The target is an HTH crp-type domain-containing protein from Pseudolabrys sp. Root1462.

Target sequence: MFEIITKLWAEERAQADELIVSLGRRRGEGRIAQLILFLMKKLVDRGMVTGQTMMFPLRQSHIADATGLTAVHVSKVLGDFQRKDLIRIENRSLAILNAEGLQRIVAS

Starting binder: SSSLLAEASAGLQARFEALEELMVRWIRSGGPAEDEEEDRRMDQELRALMREQLRKARRRAAKKDDDQ

All structures here are predicted, and every binding outcome is computed from their interfaces rather than measured.

## Design 1

With L19D, W26I, P32F and D43L, the binder is predicted to bind far worse than the start, which remains the incumbent. No reliable pose emerges. Originally, L19 in the binder's first helix lies against target L35, L58 and H62, where a charge is plausibly costly. The contacts of binder W26 and D43 with target H62 are also at stake.

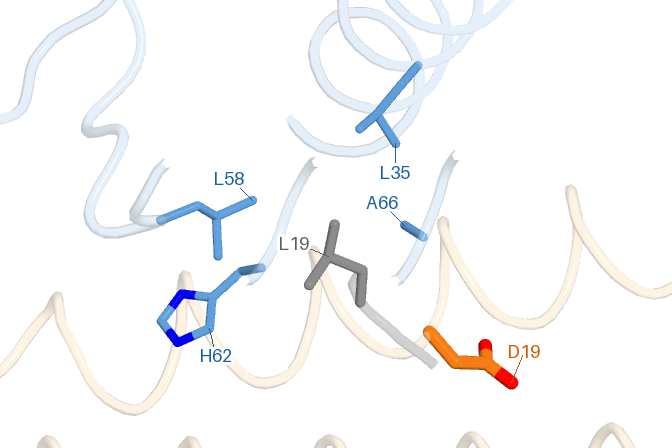
L19D laid onto the earlier pose near target L35, L58, H62 and A66, with the old side chain gray, the new one orange and target residues blue. Only one of the repeated predictions is pictured each time, with dashes for its possible hydrogen bonds; the description keeps to bonds found in a majority of the models.

## Design 2

L12F, L19Q and R28K are together disfavored by the calculation. Binder Q19 keeps leucine's neighbors and hydrogen-bonds to the backbone of target H62, but brings a polar group into a largely hydrophobic site. Binder F12 retains target R31 and loses T67. Moving the positive charge at binder position 28 away from target R46 evidently does not compensate.

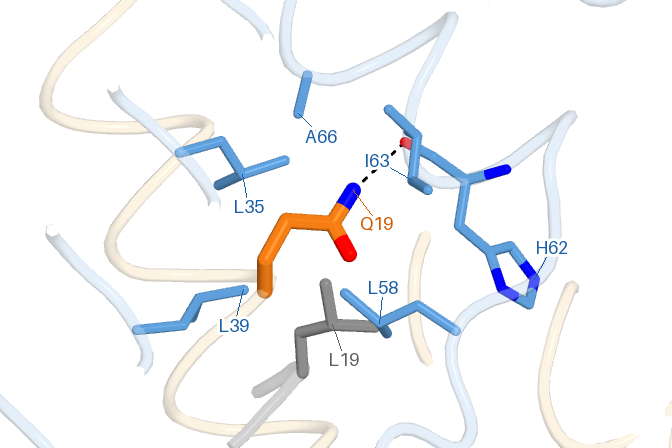
L19Q among target L35, L58, H62 and A66.

## Design 3

Combining F16I, L19Y and I27V gives a far poorer predicted binder, with no dependable pose. All three alter hydrophobic contacts of the first helix. Isoleucine may cover target Q34, L35 and F38 less well than phenylalanine, tyrosine may crowd the leucine site, and valine has less reach toward target M48, M55 and P57.

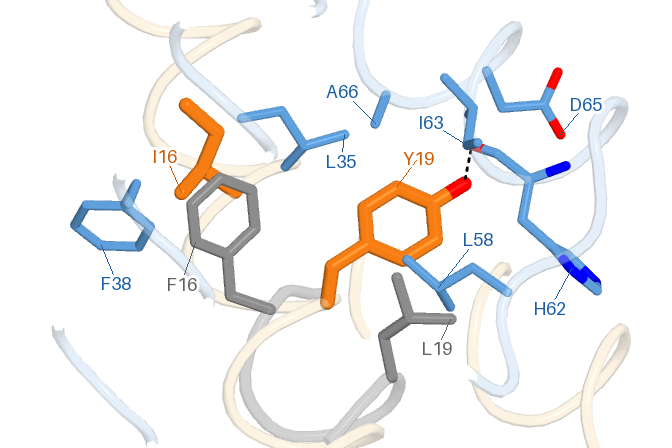
L19Y and F16I near target L35, F38, L58 and H62.

## Design 4

The set F16N, P32Q and R47H is predicted to weaken binding. Binder N16 still touches target L35 and F38 but loses Q34 and A66. In the binder's loop, Q32 gives up proline's contacts with target P57 and R92, while in the second helix H47 replaces a salt bridge to target D65 with a hydrogen bond. Reduced nonpolar packing is a likely cost.

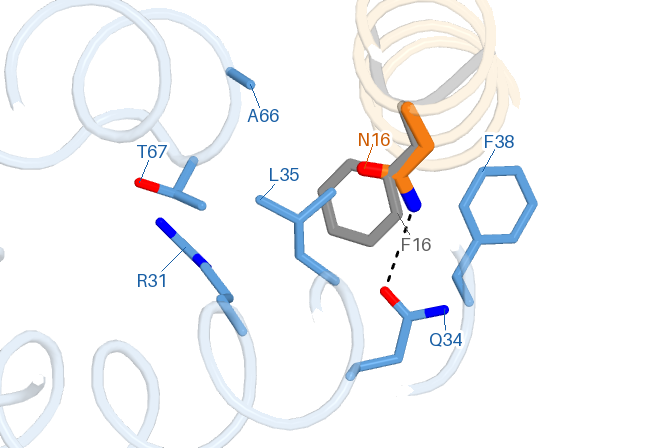
F16N beside target Q34, L35, F38 and A66.

## Design 5

V24I, W26Q and P32W are favored by the calculation, and this design becomes the incumbent. Binder W32 adds target M55 to the P57 and R92 contacts that proline made, and binder E34 gains a salt bridge to R92. Binder Q26 keeps only target P57, but binder L22 now meets L58; I24 keeps target R46 and loses M48. The larger ring in the loop may drive the gain, though it is not tested alone.

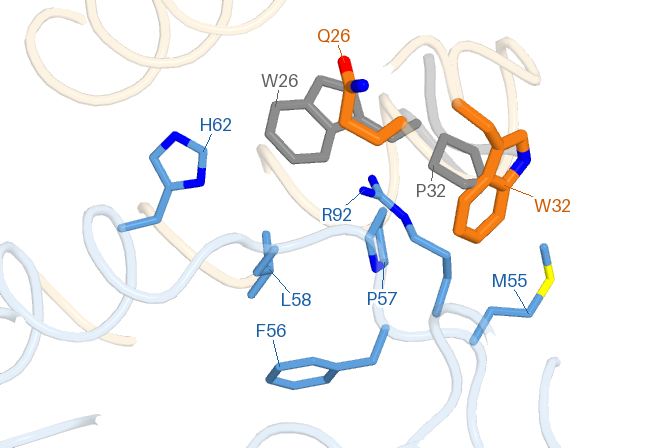
P32W and W26Q around target M55, P57, L58 and R92.

## Design 6

A design carrying E17L, L19E and A33Q is predicted to bind worse than the incumbent. Binder position 17 still only grazes target F38, and position 33 keeps its backbone hydrogen bond to target R59. The likelier problem is binder E19, which loses target L35 and puts a carboxylate beside L58.

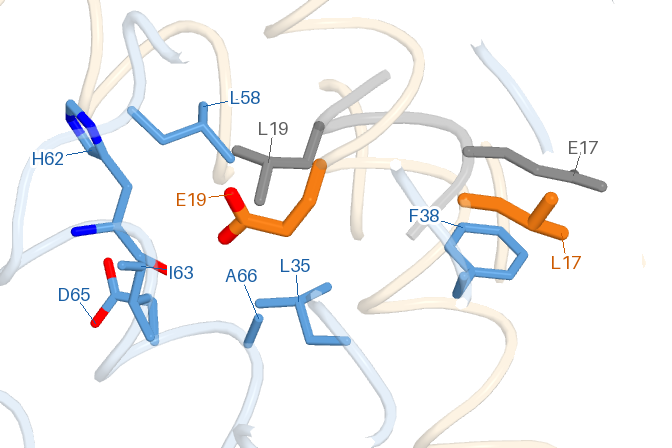
L19E and E17L near target L35, F38, L58 and H62.

## Design 7

R15S, I24P and D39Y are computed to be highly unfavorable, leaving no trustworthy pose. They remove the arginine that hydrogen-bonds to the backbone of target A66 and the aspartate that pairs with target R59. Proline at position 24 probably also distorts the binder's first helix.

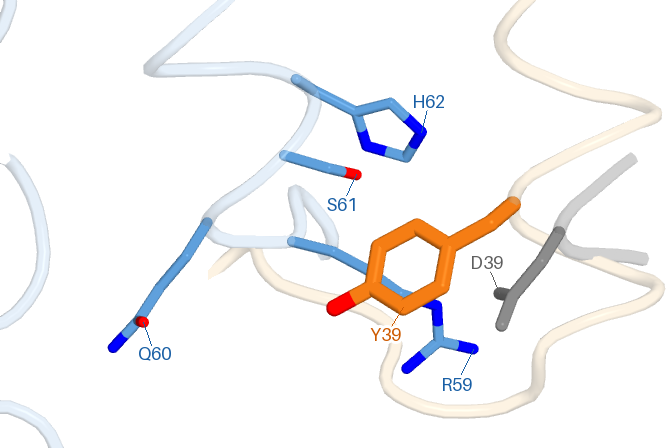
D39Y laid onto the earlier pose near target R59, S61 and H62.

## Design 8

L19N, E20R and I27V make a much poorer predicted binder, and its placement is uncertain. Two hydrophobic contact residues become polar or smaller. Binder E20 forms a salt bridge with target R46 and lies against K42, so arginine there would be expected to meet repulsion.

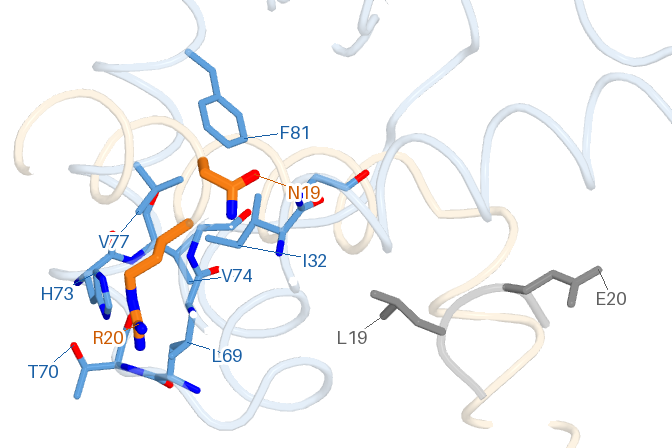
L19N and E20R laid onto the earlier pose, with target residues including I32, L69, H73 and V77.

## Design 9

The substitutions A8G, L12M and I24P are predicted to weaken binding greatly, and no convincing pose remains. Binder A8 has no stable target contact, and L12 rests only on target R31. Damage to the first helix is a plausible cause, since glycine loosens helices and proline interrupts their backbone hydrogen bonds.

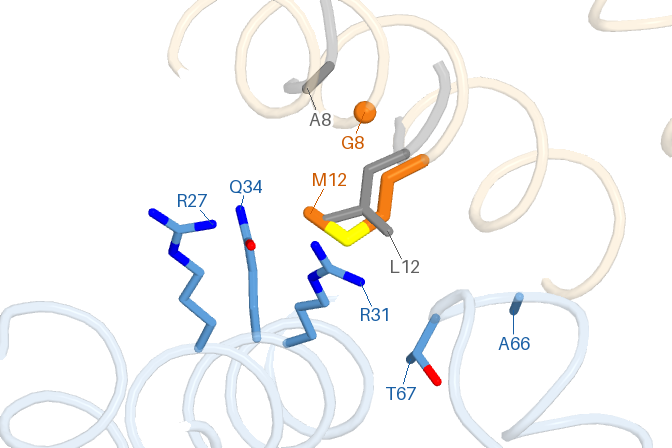
L12M and A8G near target R27, R31, Q34 and T67.

## Design 10

The calculation disfavors A33D, D39W and M50N. The pose shifts, and binder W39 lies against target P57, R59 and R92 without the former salt bridge to R59. Binder D33 loses the backbone hydrogen bond to that arginine, and N50 leaves target D65 and A66. Polar links to target R92 and H62 also disappear, so the new packing appears a poor trade.

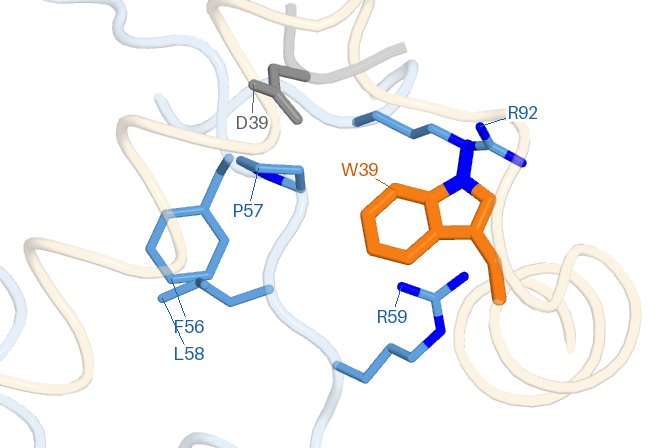
D39W near target P57, R59 and R92, with the old binder laid onto the new pose.

## Design 11

With L19N, M23L and D39N, predicted binding is far worse and the pose is unresolved. In the incumbent, binder M23 reaches among target L39, M54, F56, P57 and L58, a pocket that branched leucine may fit less well. The asparagines also remove the leucine beside target L35 and the charge facing target R59.

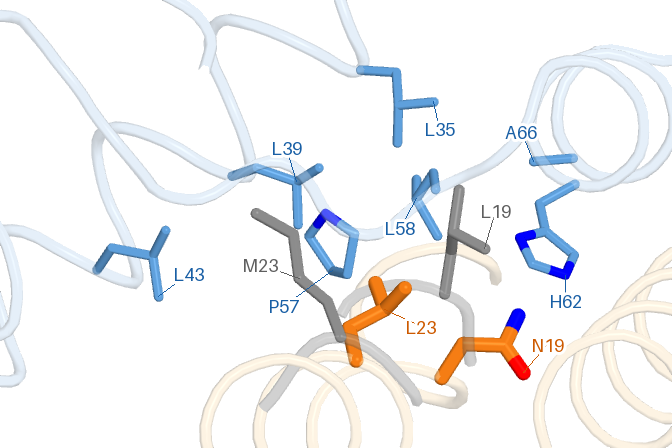
M23L and L19N near target L35, L39, P57 and L58.

## Design 12

R15L, E20W, M23F and D39E yield a poorer predicted binder. Binder W20 spreads across target F38, L39, K42, L43 and R46 but forfeits the salt bridge, and F23 gains target L43 while losing M54. Binder L15 drops the hydrogen bond to target A66, whereas E39 preserves the pairing with R59. The rings may crowd their neighbors, since binder I24 and I27 both lose contacts.

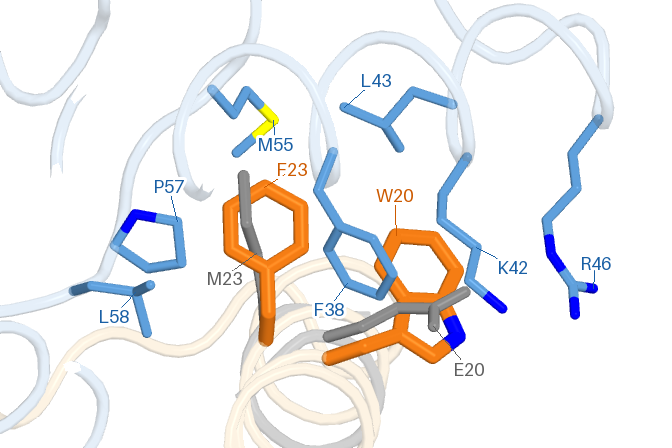
M23F and E20W beside target F38, K42, L43, R46 and P57.

## Design 13

F16P, E17S, I24V and A33S are strongly disfavored by the calculation, which finds no reliable pose. F16P is the main suspect: it removes the ring lying on target Q34, L35 and F38 and puts proline in the middle of the binder's first helix.

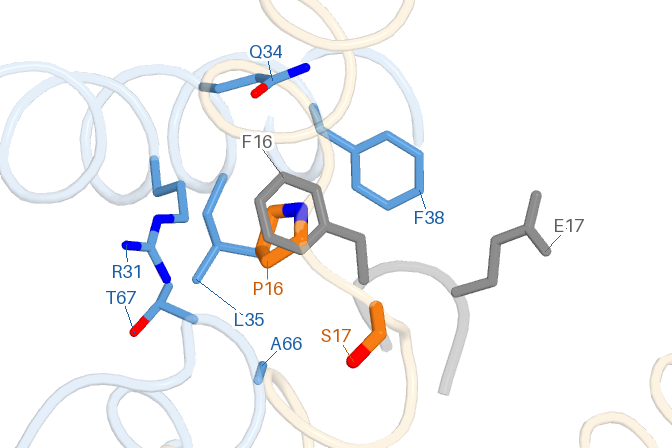
F16P and E17S laid onto the earlier pose near target Q34, L35 and F38.

## Design 14

Together, S9V, E20A, A48R and Q53H are predicted to strengthen binding, giving a new incumbent. Binder V9 makes fresh hydrophobic contact with the target's own L19 and L23. Binder A20 gives up the salt bridge to target R46, but binder E17 now pairs with K42 and I24 reaches L43, perhaps because alanine leaves room. Binder R48 and H53 make no lasting target contact.

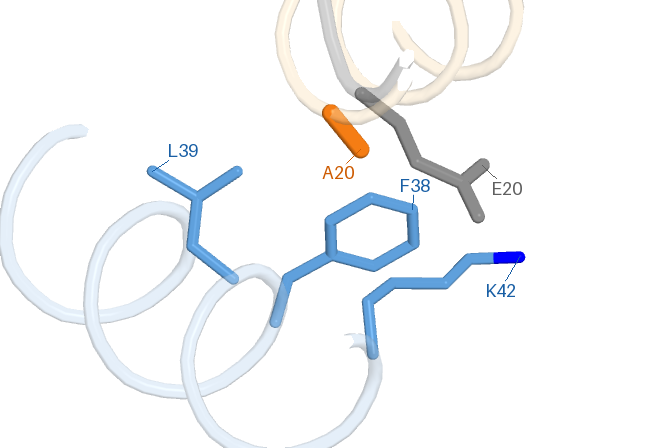
E20A near target F38, L39 and K42, with the old binder laid onto the new pose.

## Design 15

S1A, M42W and D43Q are computed to be unfavorable. In the second helix, binder W42 only brushes target H62, where methionine packed, and Q43 hydrogen-bonds to target S61 and D65 instead of H62. Binder position 1 stays clear of the target. Loosening around the histidine may explain the result, along with loss of the salt bridge from binder E34 to target R92.

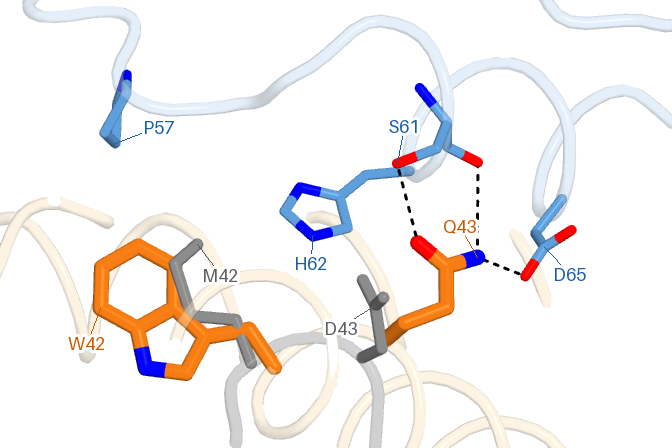
D43Q and M42W around target S61, H62 and D65.

## Design 16

The design with S3E, W32F and L46F is a better predicted binder and takes over as the incumbent. Binder F32 covers target M55, P57 and R92, where the incumbent's tryptophan meets only the latter two. Binder F46 keeps target H62 and adds D65, while binder L22 and M42 gain L58. With E3 away from the target, the phenylalanines are the likelier contributors, although binder M50 loses contacts.

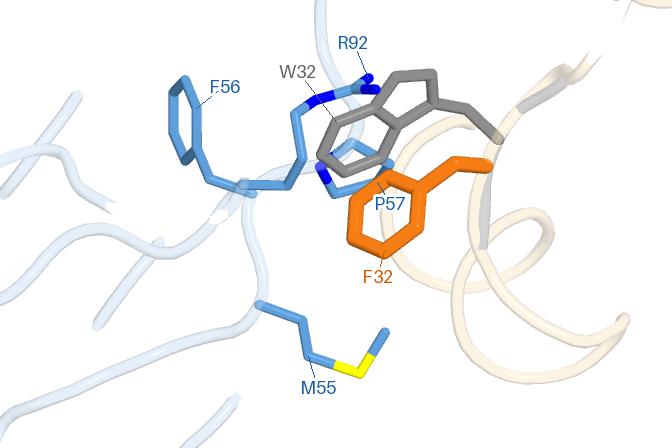
W32F against target M55, P57 and R92.

## Design 17

L22A, Q26L and F32I are predicted to bind much worse as a set. Binder L26 and I32 keep their predecessors' partners, but A22 no longer reaches target L58 or H62, and binder M42 also leaves L58. Uncovering this patch is the most visible explanation, though losing the ring at position 32 may matter too.

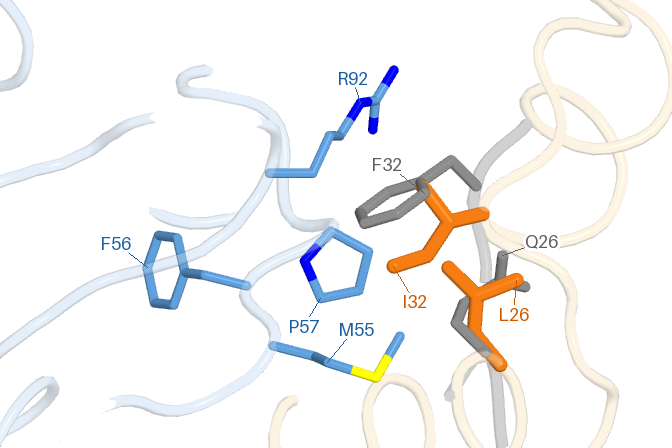
F32I and Q26L near target M55, P57 and R92.

## Design 18

The calculation strongly disfavors F16L, M23W and Q26N, and offers no credible pose. Tryptophan may be too bulky for methionine's pocket among target L39, L43, M54, F56, P57 and L58. Leucine presents less surface to target F38, and asparagine may fall short of target P57.

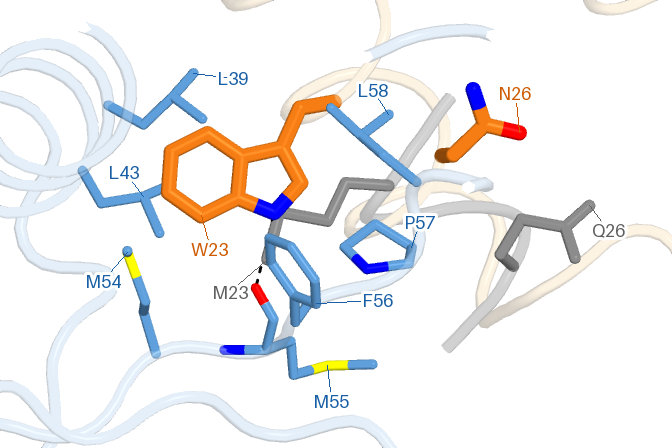
M23W and Q26N near target L39, L43, M54, P57 and L58.

## What the predictions favor

Design 16 is the best overall, a far better predicted binder than the start, with a confidently modelled interface. It carries S3E, S9V, E20A, V24I, W26Q, P32F, L46F, A48R and Q53H.

Final binder: SSELLAEAVAGLQARFEALAELMIRQIRSGGFAEDEEEDRRMDQEFRRLMREHLRKARRRAAKKDDDQ

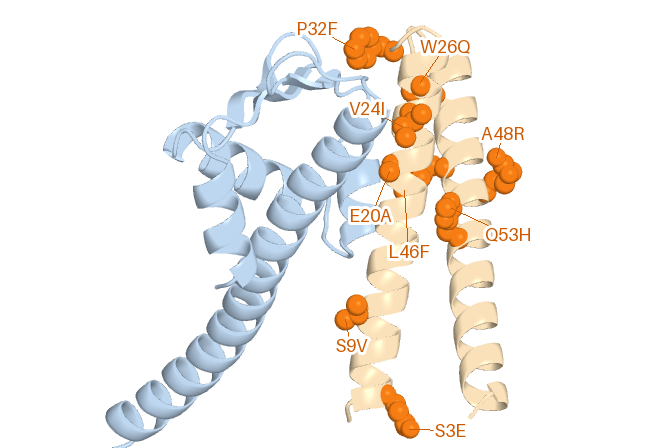
The final complex, with the target pale blue, the binder pale orange and side chains that differ from the start as orange spheres.

The predictions favor an unbroken first helix with a hydrophobic face: binder F16 on target L35 and F38, L19 and L22 around target L58 and H62, flexible M23 in the pocket by target L39 and F56, and I24 and I27 by target L43 and M48. Every design replacing binder F16, L19 or M23 fares worse, though always with other substitutions present.

Around that core, they favor a small residue at binder position 20, with E17 pairing with target K42, and an aromatic ring at position 32 over target M55, P57 and R92. In the second helix, binder M42, D43 and F46 supply packing and a hydrogen bond to target H62. The changes to avoid appear to be proline in the first helix, polar or charged groups at position 19, bulky rings at 20 and 23, and trimming L22 to alanine.